Fitting a nanobody to the strands of a UPF0235 protein

How does a binder cover greasy side chains when charged ones lie all around them? That is the problem posed by this site on UPF0235 protein MNODULE_06625 from Nitrospirota, where strands and loops mix tryptophan, leucine and valine with arginine, lysine and glutamate. Burying nonpolar surface generally pays, but taking a charge out of water without giving it a partner is costly.

The target sequence, possibly one domain of the protein: MESPFRPYKSGALLHLRVTPNASRDSIEGCVMGMLRLKLRAIPAEGTANAACIRYLSKLFSLPKSRLEIVRGEKFREKWIWFKEVDQSVLNQQLDKILQAAE

The starting nanobody: QVQLQESGGGLVQAGGSLRLSCAASGITSSDYYMAWYRQTPGKQRERIAIIYSSGNTGYVDSVKGRFTISRDDAKNTMYLQMNSLIPEDTAVYYCNLTVFGEDYPDVFWGRGTQVTVSS

Structure prediction before any mutation:
Amino acid sequence: MESPFRPYKSGALLHLRVTPNASRDSIEGCVMGMLRLKLRAIPAEGTANAACIRYLSKLFSLPKSRLEIVRGEKFREKWIWFKEVDQSVLNQQLDKILQAAE
Amino acid sequence: QVQLQESGGGLVQAGGSLRLSCAASGITSSDYYMAWYRQTPGKQRERIAIIYSSGNTGYVDSVKGRFTISRDDAKNTMYLQMNSLIPEDTAVYYCNLTVFGEDYPDVFWGRGTQVTVSS
Repeated sequence: MESPFRPYKSGALLHLRVTPNASRDSIEGCVMGMLRLKLRAIPAEGTANAACIRYLSKLFSLPKSRLEIVRGEKFREKWIWFKEVDQSVLNQQLDKILQAAE
Repeated sequence: QVQLQESGGGLVQAGGSLRLSCAASGITSSDYYMAWYRQTPGKQRERIAIIYSSGNTGYVDSVKGRFTISRDDAKNTMYLQMNSLIPEDTAVYYCNLTVFGEDYPDVFWGRGTQVTVSS
């Protein structure tokens, strides 16, 4: 199964699809190497992006300053750089997060 | 400069087949993948099939067993063979290329080709 994380510089890139305007923030799984999230935030670009970064920061226990949207700021599909953290650590965290959410 | 050109769309009866092509030019990196997306009116684009540089493939469940993605490296052309088509497959199909280099991933899209499946 393809991880949604790939190595990138001193960290990893996450491929992500966001569905805004949801009833709650939730992680919906990973399909074809792309993580799917639902967020309460309205579809206004700045609001949804900020909510996305906050939610990922909480989920992976990383400061928001370690996360940067590098592609897809205006789209539901985004590439997010997780700085200074190994892909293997992120994969282990994601496995636990996905198991807890079922 | 990267260019993507889709072809092969059209009108087809339910149960029929189509083969989509995406010719790519201007790729300057060996670290990339290609994918097919589709979009119905009022919905967001969805990835339905992917082919990695390794040759490995992936599919969304709704097309598994009916659609086959492939690539001809000599022609830099990706294909989507679509069999057993149903009206729910009606959409604009987009070629996608994602290239990984020293900088951010570069994401490229074709202009799309319409597939219409009549009952």

Residues are numbered sequentially along each chain, not by an antibody scheme. Every structure and every change in binding here comes from computation, not from measurement.

At the start, binder Y33, T98, F100 and P105 gather around target W79, with the last two also touching target L13. Binder D31 and D106 form salt bridges with target R6 and R71, respectively. Edits are always to the binder, and each mutant is built from and compared with the running best, initially the starting design.

Q: Is there any binding benefit from D106N, in CDR3?

A: No benefit and no harm are predicted. The salt bridge to target R71 becomes a hydrogen bond, which suggests that a neutral amide serves as well as a charge here. The edit is not kept.

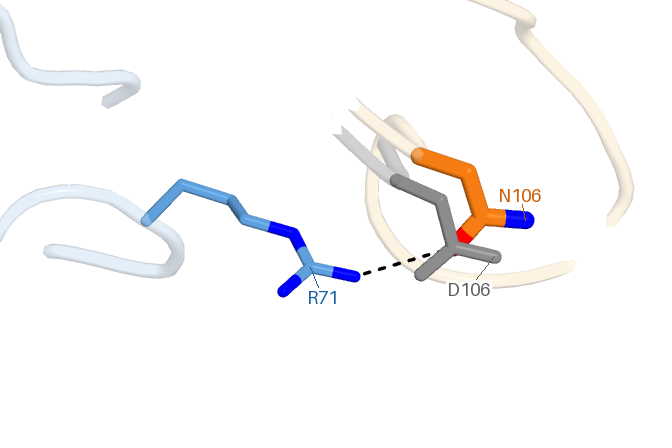
D106N beside target R71, with the old side chain gray, the new one orange and target residues blue. Each close-up shows one of several predicted models, with close polar atoms joined by dashes; the discussion ignores those that don't recur across predictions.

Q: In brief, what is the expected effect of Y33S/Y104T, in CDR1 and CDR3?

A: It is expected to diminish binding, and is dropped. Serine loses the tyrosine's contact with target W79. Threonine retains the backbone hydrogen bond to target Y8 and the contact with target V70, while binder V107 gains one with target R71. Two aromatic rings go at once, so neither edit can be blamed alone.

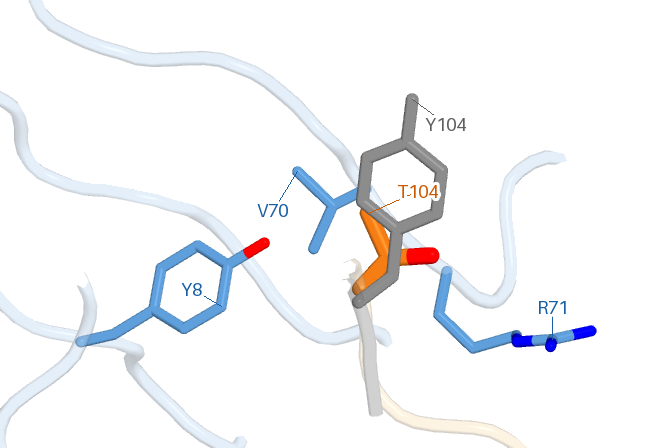
Y104T with target Y8, V70 and R71.

Q: Is Y33H/T98S, in CDR1 and CDR3, worth synthesizing for tighter binding?

A: No, it is predicted to bind worse. Both old side chains rest against target W79, whereas serine only grazes it and histidine merely brushes target R6. Thinner cover for the tryptophan may outweigh a new hydrogen bond from binder N56 to target E2. The starting design stays.

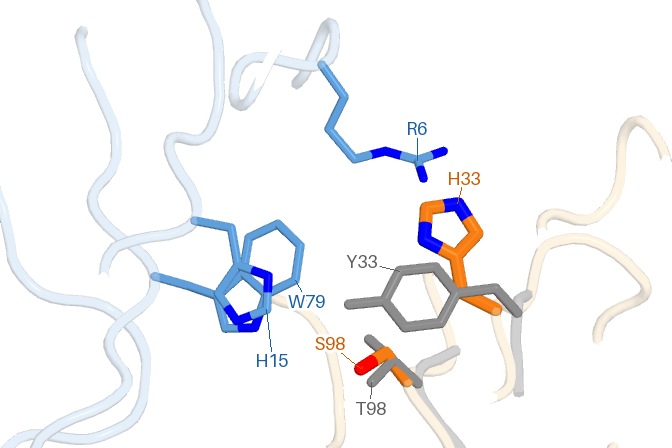
Y33H/T98S with target R6, H15 and W79.

Q: After Y33N alone, how well does the nanobody bind?

A: About as well as before, by prediction, and the edit is not adopted. Asparagine gives up target W79 and just reaches target R6, while binder P105 picks up target V70. Losing this tyrosine ring is therefore unlikely to be the whole explanation for the previous two mutants.

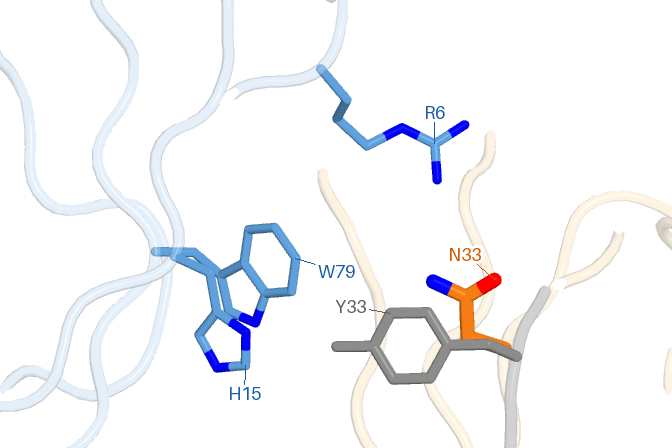
Y33N with target R6, H15 and W79.

Q: Does Y52H, in CDR2, bring any binding benefit?

A: Yes, a predicted benefit. Tyrosine simply lies against target E2, but histidine forms a hydrogen bond with it. The smaller ring plausibly places a donor where this loop glutamate can use it. The mutant becomes the running best.

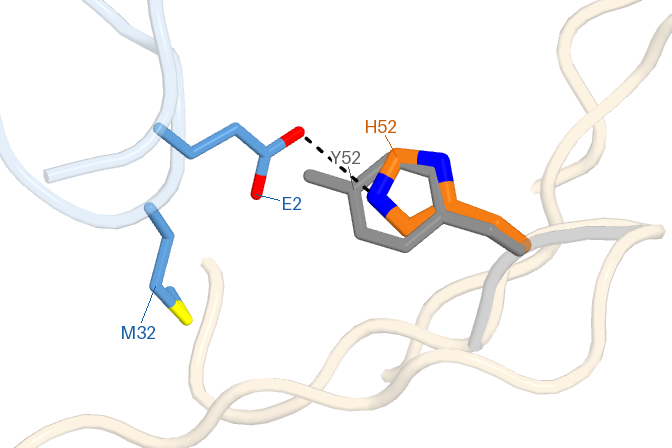
Y52H with target E2 and M32.

Q: What effect should we expect from Y104W/P105A, in CDR3?

A: Binding is expected to diminish greatly, and the pair is discarded. In the running best, binder Y104 touches target Y8, V70 and W81 and hydrogen-bonds to target Y8 and E68. Binder P105 sits against target L13 and W79, its backbone bonded to target R71. The mutant cannot be placed reliably, so there are no new contacts to show whether added bulk or the lost proline matters more.

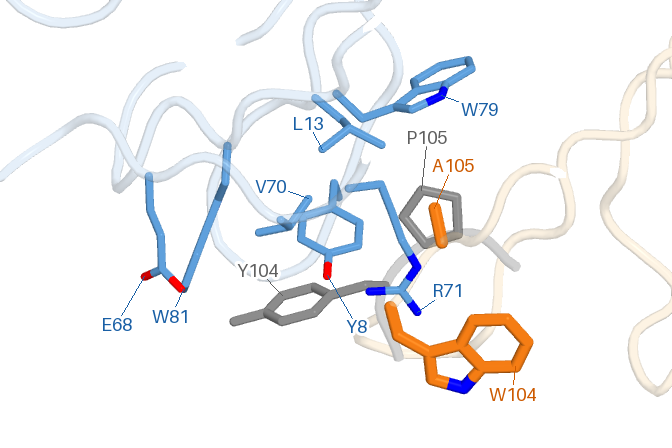
Y104W/P105A with target Y8, L13, E68, V70, R71, W79 and W81.

Q: If the goal is tighter binding, is V107I, in CDR3, worth making?

A: Probably not, as computed binding looks unchanged. Valine skims target W79, while the longer isoleucine leans on target R71. That gain may be offset elsewhere, since binder V60, T98 and D103 lose their contacts with target M32, W79 and Y8, respectively. The running best stands.

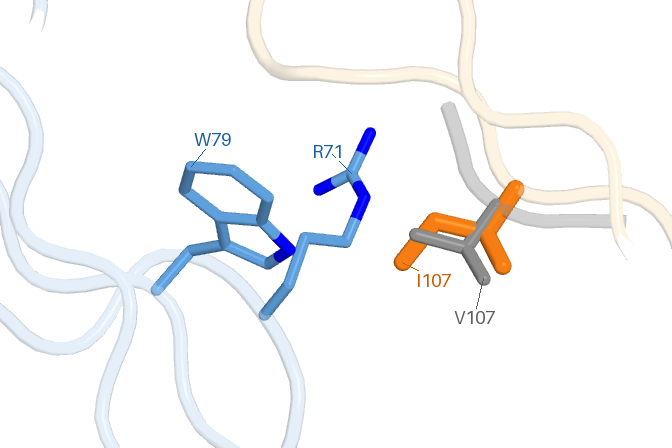
V107I with target R71 and W79.

Q: How well does the nanobody bind after P105E, in CDR3?

A: Far less well, the prediction says, and the edit is rejected. No dependable model of the complex emerges. Proline lies against target L13 and W79, so a reasonable inference is that a carboxylate is too costly to bury on that nonpolar patch.

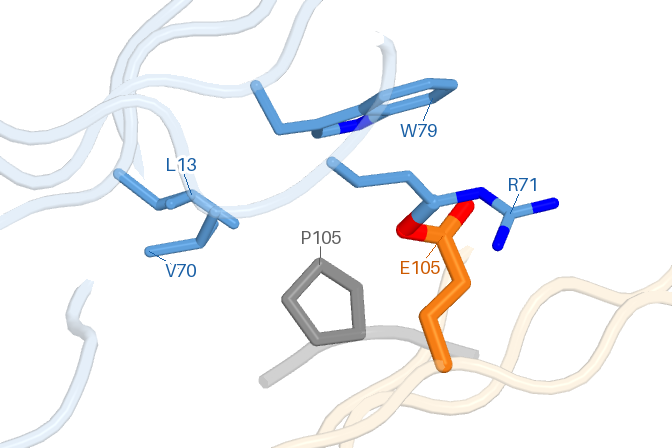
P105E with target L13, V70, R71 and W79.

Q: Any binding benefit from P105L, at the same position?

A: Yes, a benefit is predicted. Leucine preserves the contacts with target L13 and W79 and the backbone hydrogen bond to target R71, and now packs against that arginine too. A branched hydrocarbon probably fills this space more fully.

Other contacts shift as well. Binder D103 and Y104 lose their backbone bonds to target Y8, while binder E102 bonds backbone to backbone with target K9 and binder D103 settles against that lysine. Binder Q44 gains a bond to the backbone of target R76, and binder V60 leaves target M32. P105L joins Y52H in the running best.

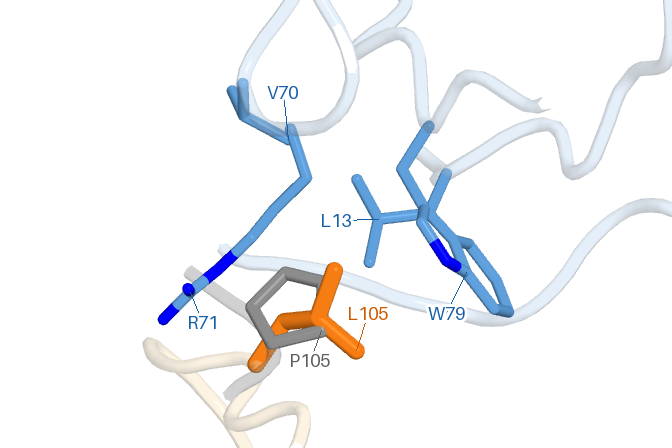
P105L with target L13, V70, R71 and W79.

Q: What is L105Y expected to do?

A: It is expected to weaken binding sharply, so leucine stays. Leucine fits against target L13, R71 and W79, but the tyrosine mutant has no trustworthy bound arrangement. Its rigid, hydroxyl-tipped ring may be too large or too polar for the space.

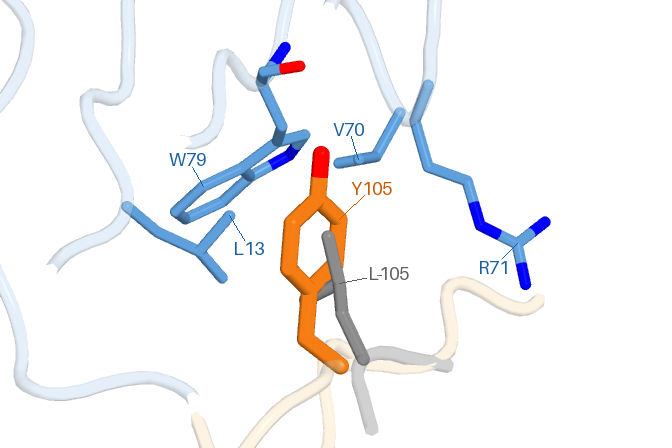
L105Y laid onto the earlier design's pose, with target L13, V70, R71 and W79.

Q: Would Y104D, in CDR3, be worth synthesizing to tighten binding?

A: No, it is predicted to bind worse and is set aside. Tyrosine by now makes only glancing contact with target Y8, as does aspartate. The backbone bond between binder E102 and target K9 disappears, however, so the cost may come indirectly through the shape of the loop.

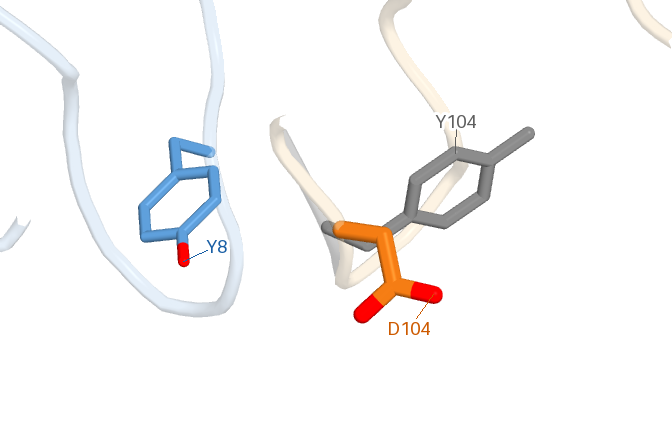
Y104D with target Y8.

Q: After Y59T/V107I, in CDR2 and CDR3, how well does the nanobody bind?

A: Better than before, by prediction, and both edits enter the running best. The local contacts do not explain why: before and after, binder position 59 hardly reaches target M32 and position 107 rests on target R71. Elsewhere, binder Q44 and R47 gain contacts with target F75 and M34, respectively, while binder T98 eases off target W79 and binder D106 loses its salt bridge to target R71. V107I alone is neutral in an earlier design and Y59T is untested alone, so the credit belongs to the pair.

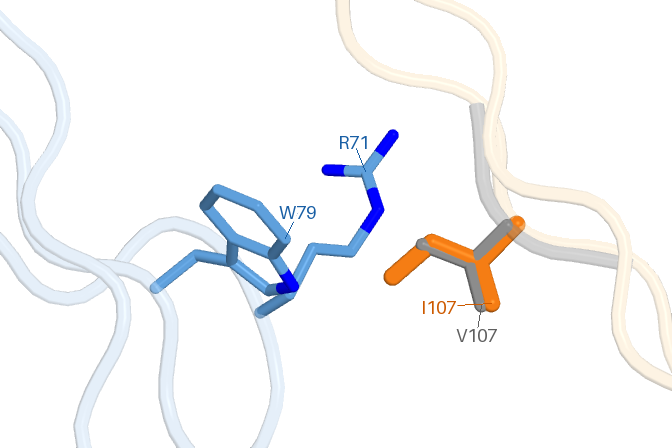
V107I with target R71 and W79.

Q: Is there any benefit from L105Y in this new background?

A: None. It is a large predicted liability and is not kept. Once more, leucine's contacts with target L13, R71 and W79 give way to a complex that cannot be modelled with confidence. The repeat supports the idea that tyrosine fits this spot poorly.

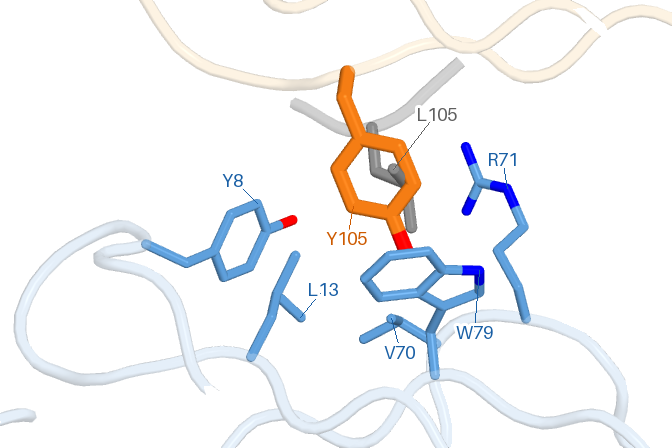
L105Y laid onto the earlier design's pose, with target Y8, L13, V70, R71 and W79.

Q: What is the expected effect of I107Y, in CDR3?

A: It is expected to diminish binding greatly, so isoleucine stays. Tyrosine trades the contact with target R71 for packing against target W79 and hydrogen bonds to target E77 and W79. Binder D106 regains its salt bridge, and binder R47 loses target M34. These contacts do not account for so large a drop, a reminder that added hydrogen bonds need not improve a design.

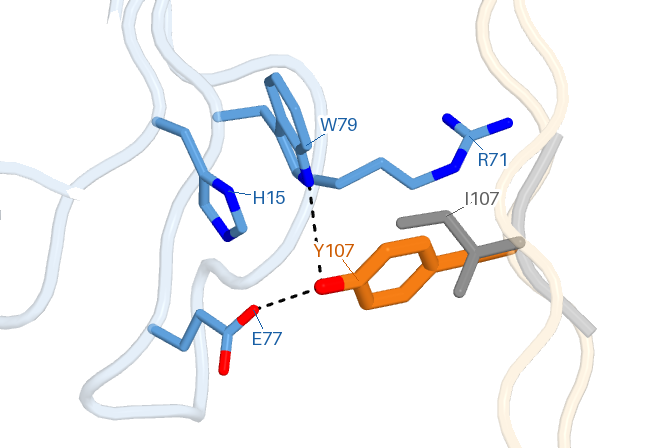
I107Y with target H15, R71, E77 and W79.

Q: Is Y33R/F100Y, in CDR1 and CDR3, worth making for a tighter complex?

A: No, it is predicted to bind far worse and is dropped. Arginine forms a salt bridge with target E2 but also brings its positive charge close to target R6. The new tyrosine touches target R6 and L13, where phenylalanine touches target R6 and W79. Neither position now covers the tryptophan, and binder Q44 loses target F75. Repulsion and lost packing may both contribute, though the edits cannot be separated.

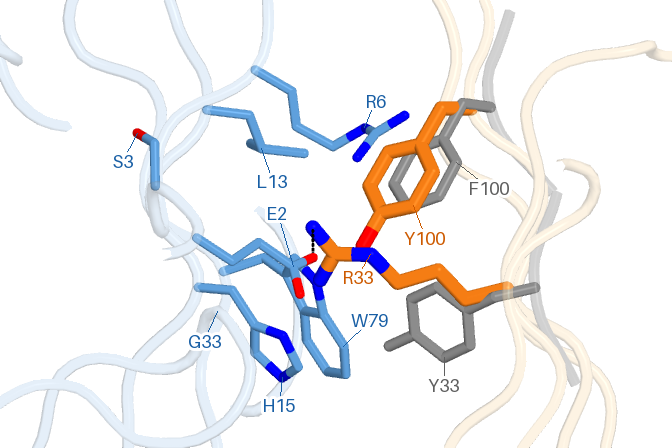
Y33R/F100Y with target residues including E2, R6, L13 and W79.

Q: After T98N/D106Q, both in CDR3, how well does the nanobody bind?

A: Much less well, according to the prediction, and the running best is unchanged. Binder T98 and D106 only brush target W79 and R71, respectively, and the mutant yields no reliable placement. Such light contacts leave the loss unexplained, although one or both residues may help to shape the loop.

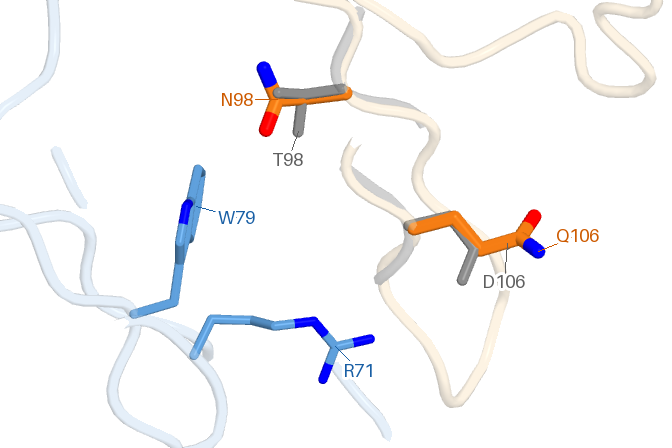
T98N/D106Q laid onto the earlier design's pose, with target R71 and W79.

The overall best design carries Y52H/Y59T/P105L/V107I. It is predicted to bind far better than the start, and its interface is modelled with confidence.

Its sequence: QVQLQESGGGLVQAGGSLRLSCAASGITSSDYYMAWYRQTPGKQRERIAIIHSSGNTGTVDSVKGRFTISRDDAKNTMYLQMNSLIPEDTAVYYCNLTVFGEDYLDIFWGRGTQVTVSS

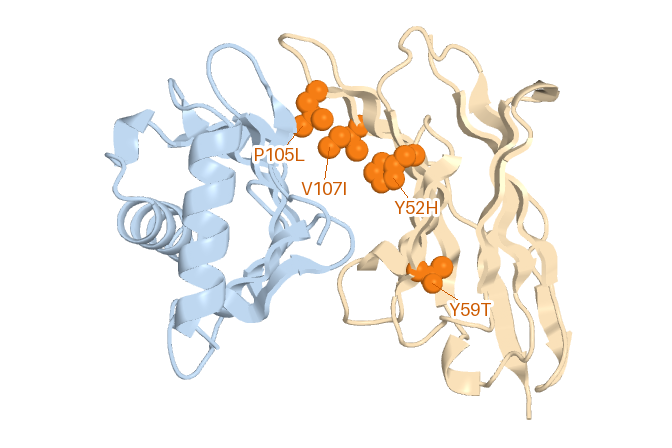
The whole final complex, with the target pale blue, the binder pale orange and side chains that differ from the start as orange spheres.

What does this target want from a binder? The predictions favor nonpolar cover for target L13 and W79. Leucine at binder position 105 reaches both and also holds target R71, while binder F100 and Y33 add to the cover on the tryptophan, although asparagine is tolerated at 33. They also favor histidine at binder position 52 as a hydrogen-bond partner for target E2, and isoleucine at 107, against target R71, in combination with threonine at 59.

Around that center, the modelled interface pairs binder D31 with target R6, sets binder E102 and D103 against target K9, and rests binder I50 on target M32. The binder's framework residues Y37, Q44, R45 and R47 supply hydrogen bonds to target E77, R76, R17 and M32, respectively. A salt bridge from binder position 106 appears dispensable.

In the binder, the predictions argue against glutamate or tyrosine at 105, tyrosine at 107 and aspartate at 104. They also disfavor Y33S/Y104T and Y33H/T98S and, more strongly, Y104W/P105A, Y33R/F100Y and T98N/D106Q, each judged only as a pair. Overall, they favor a well-fitted aliphatic side chain on the greasy patch, with polar partners for the charges around it.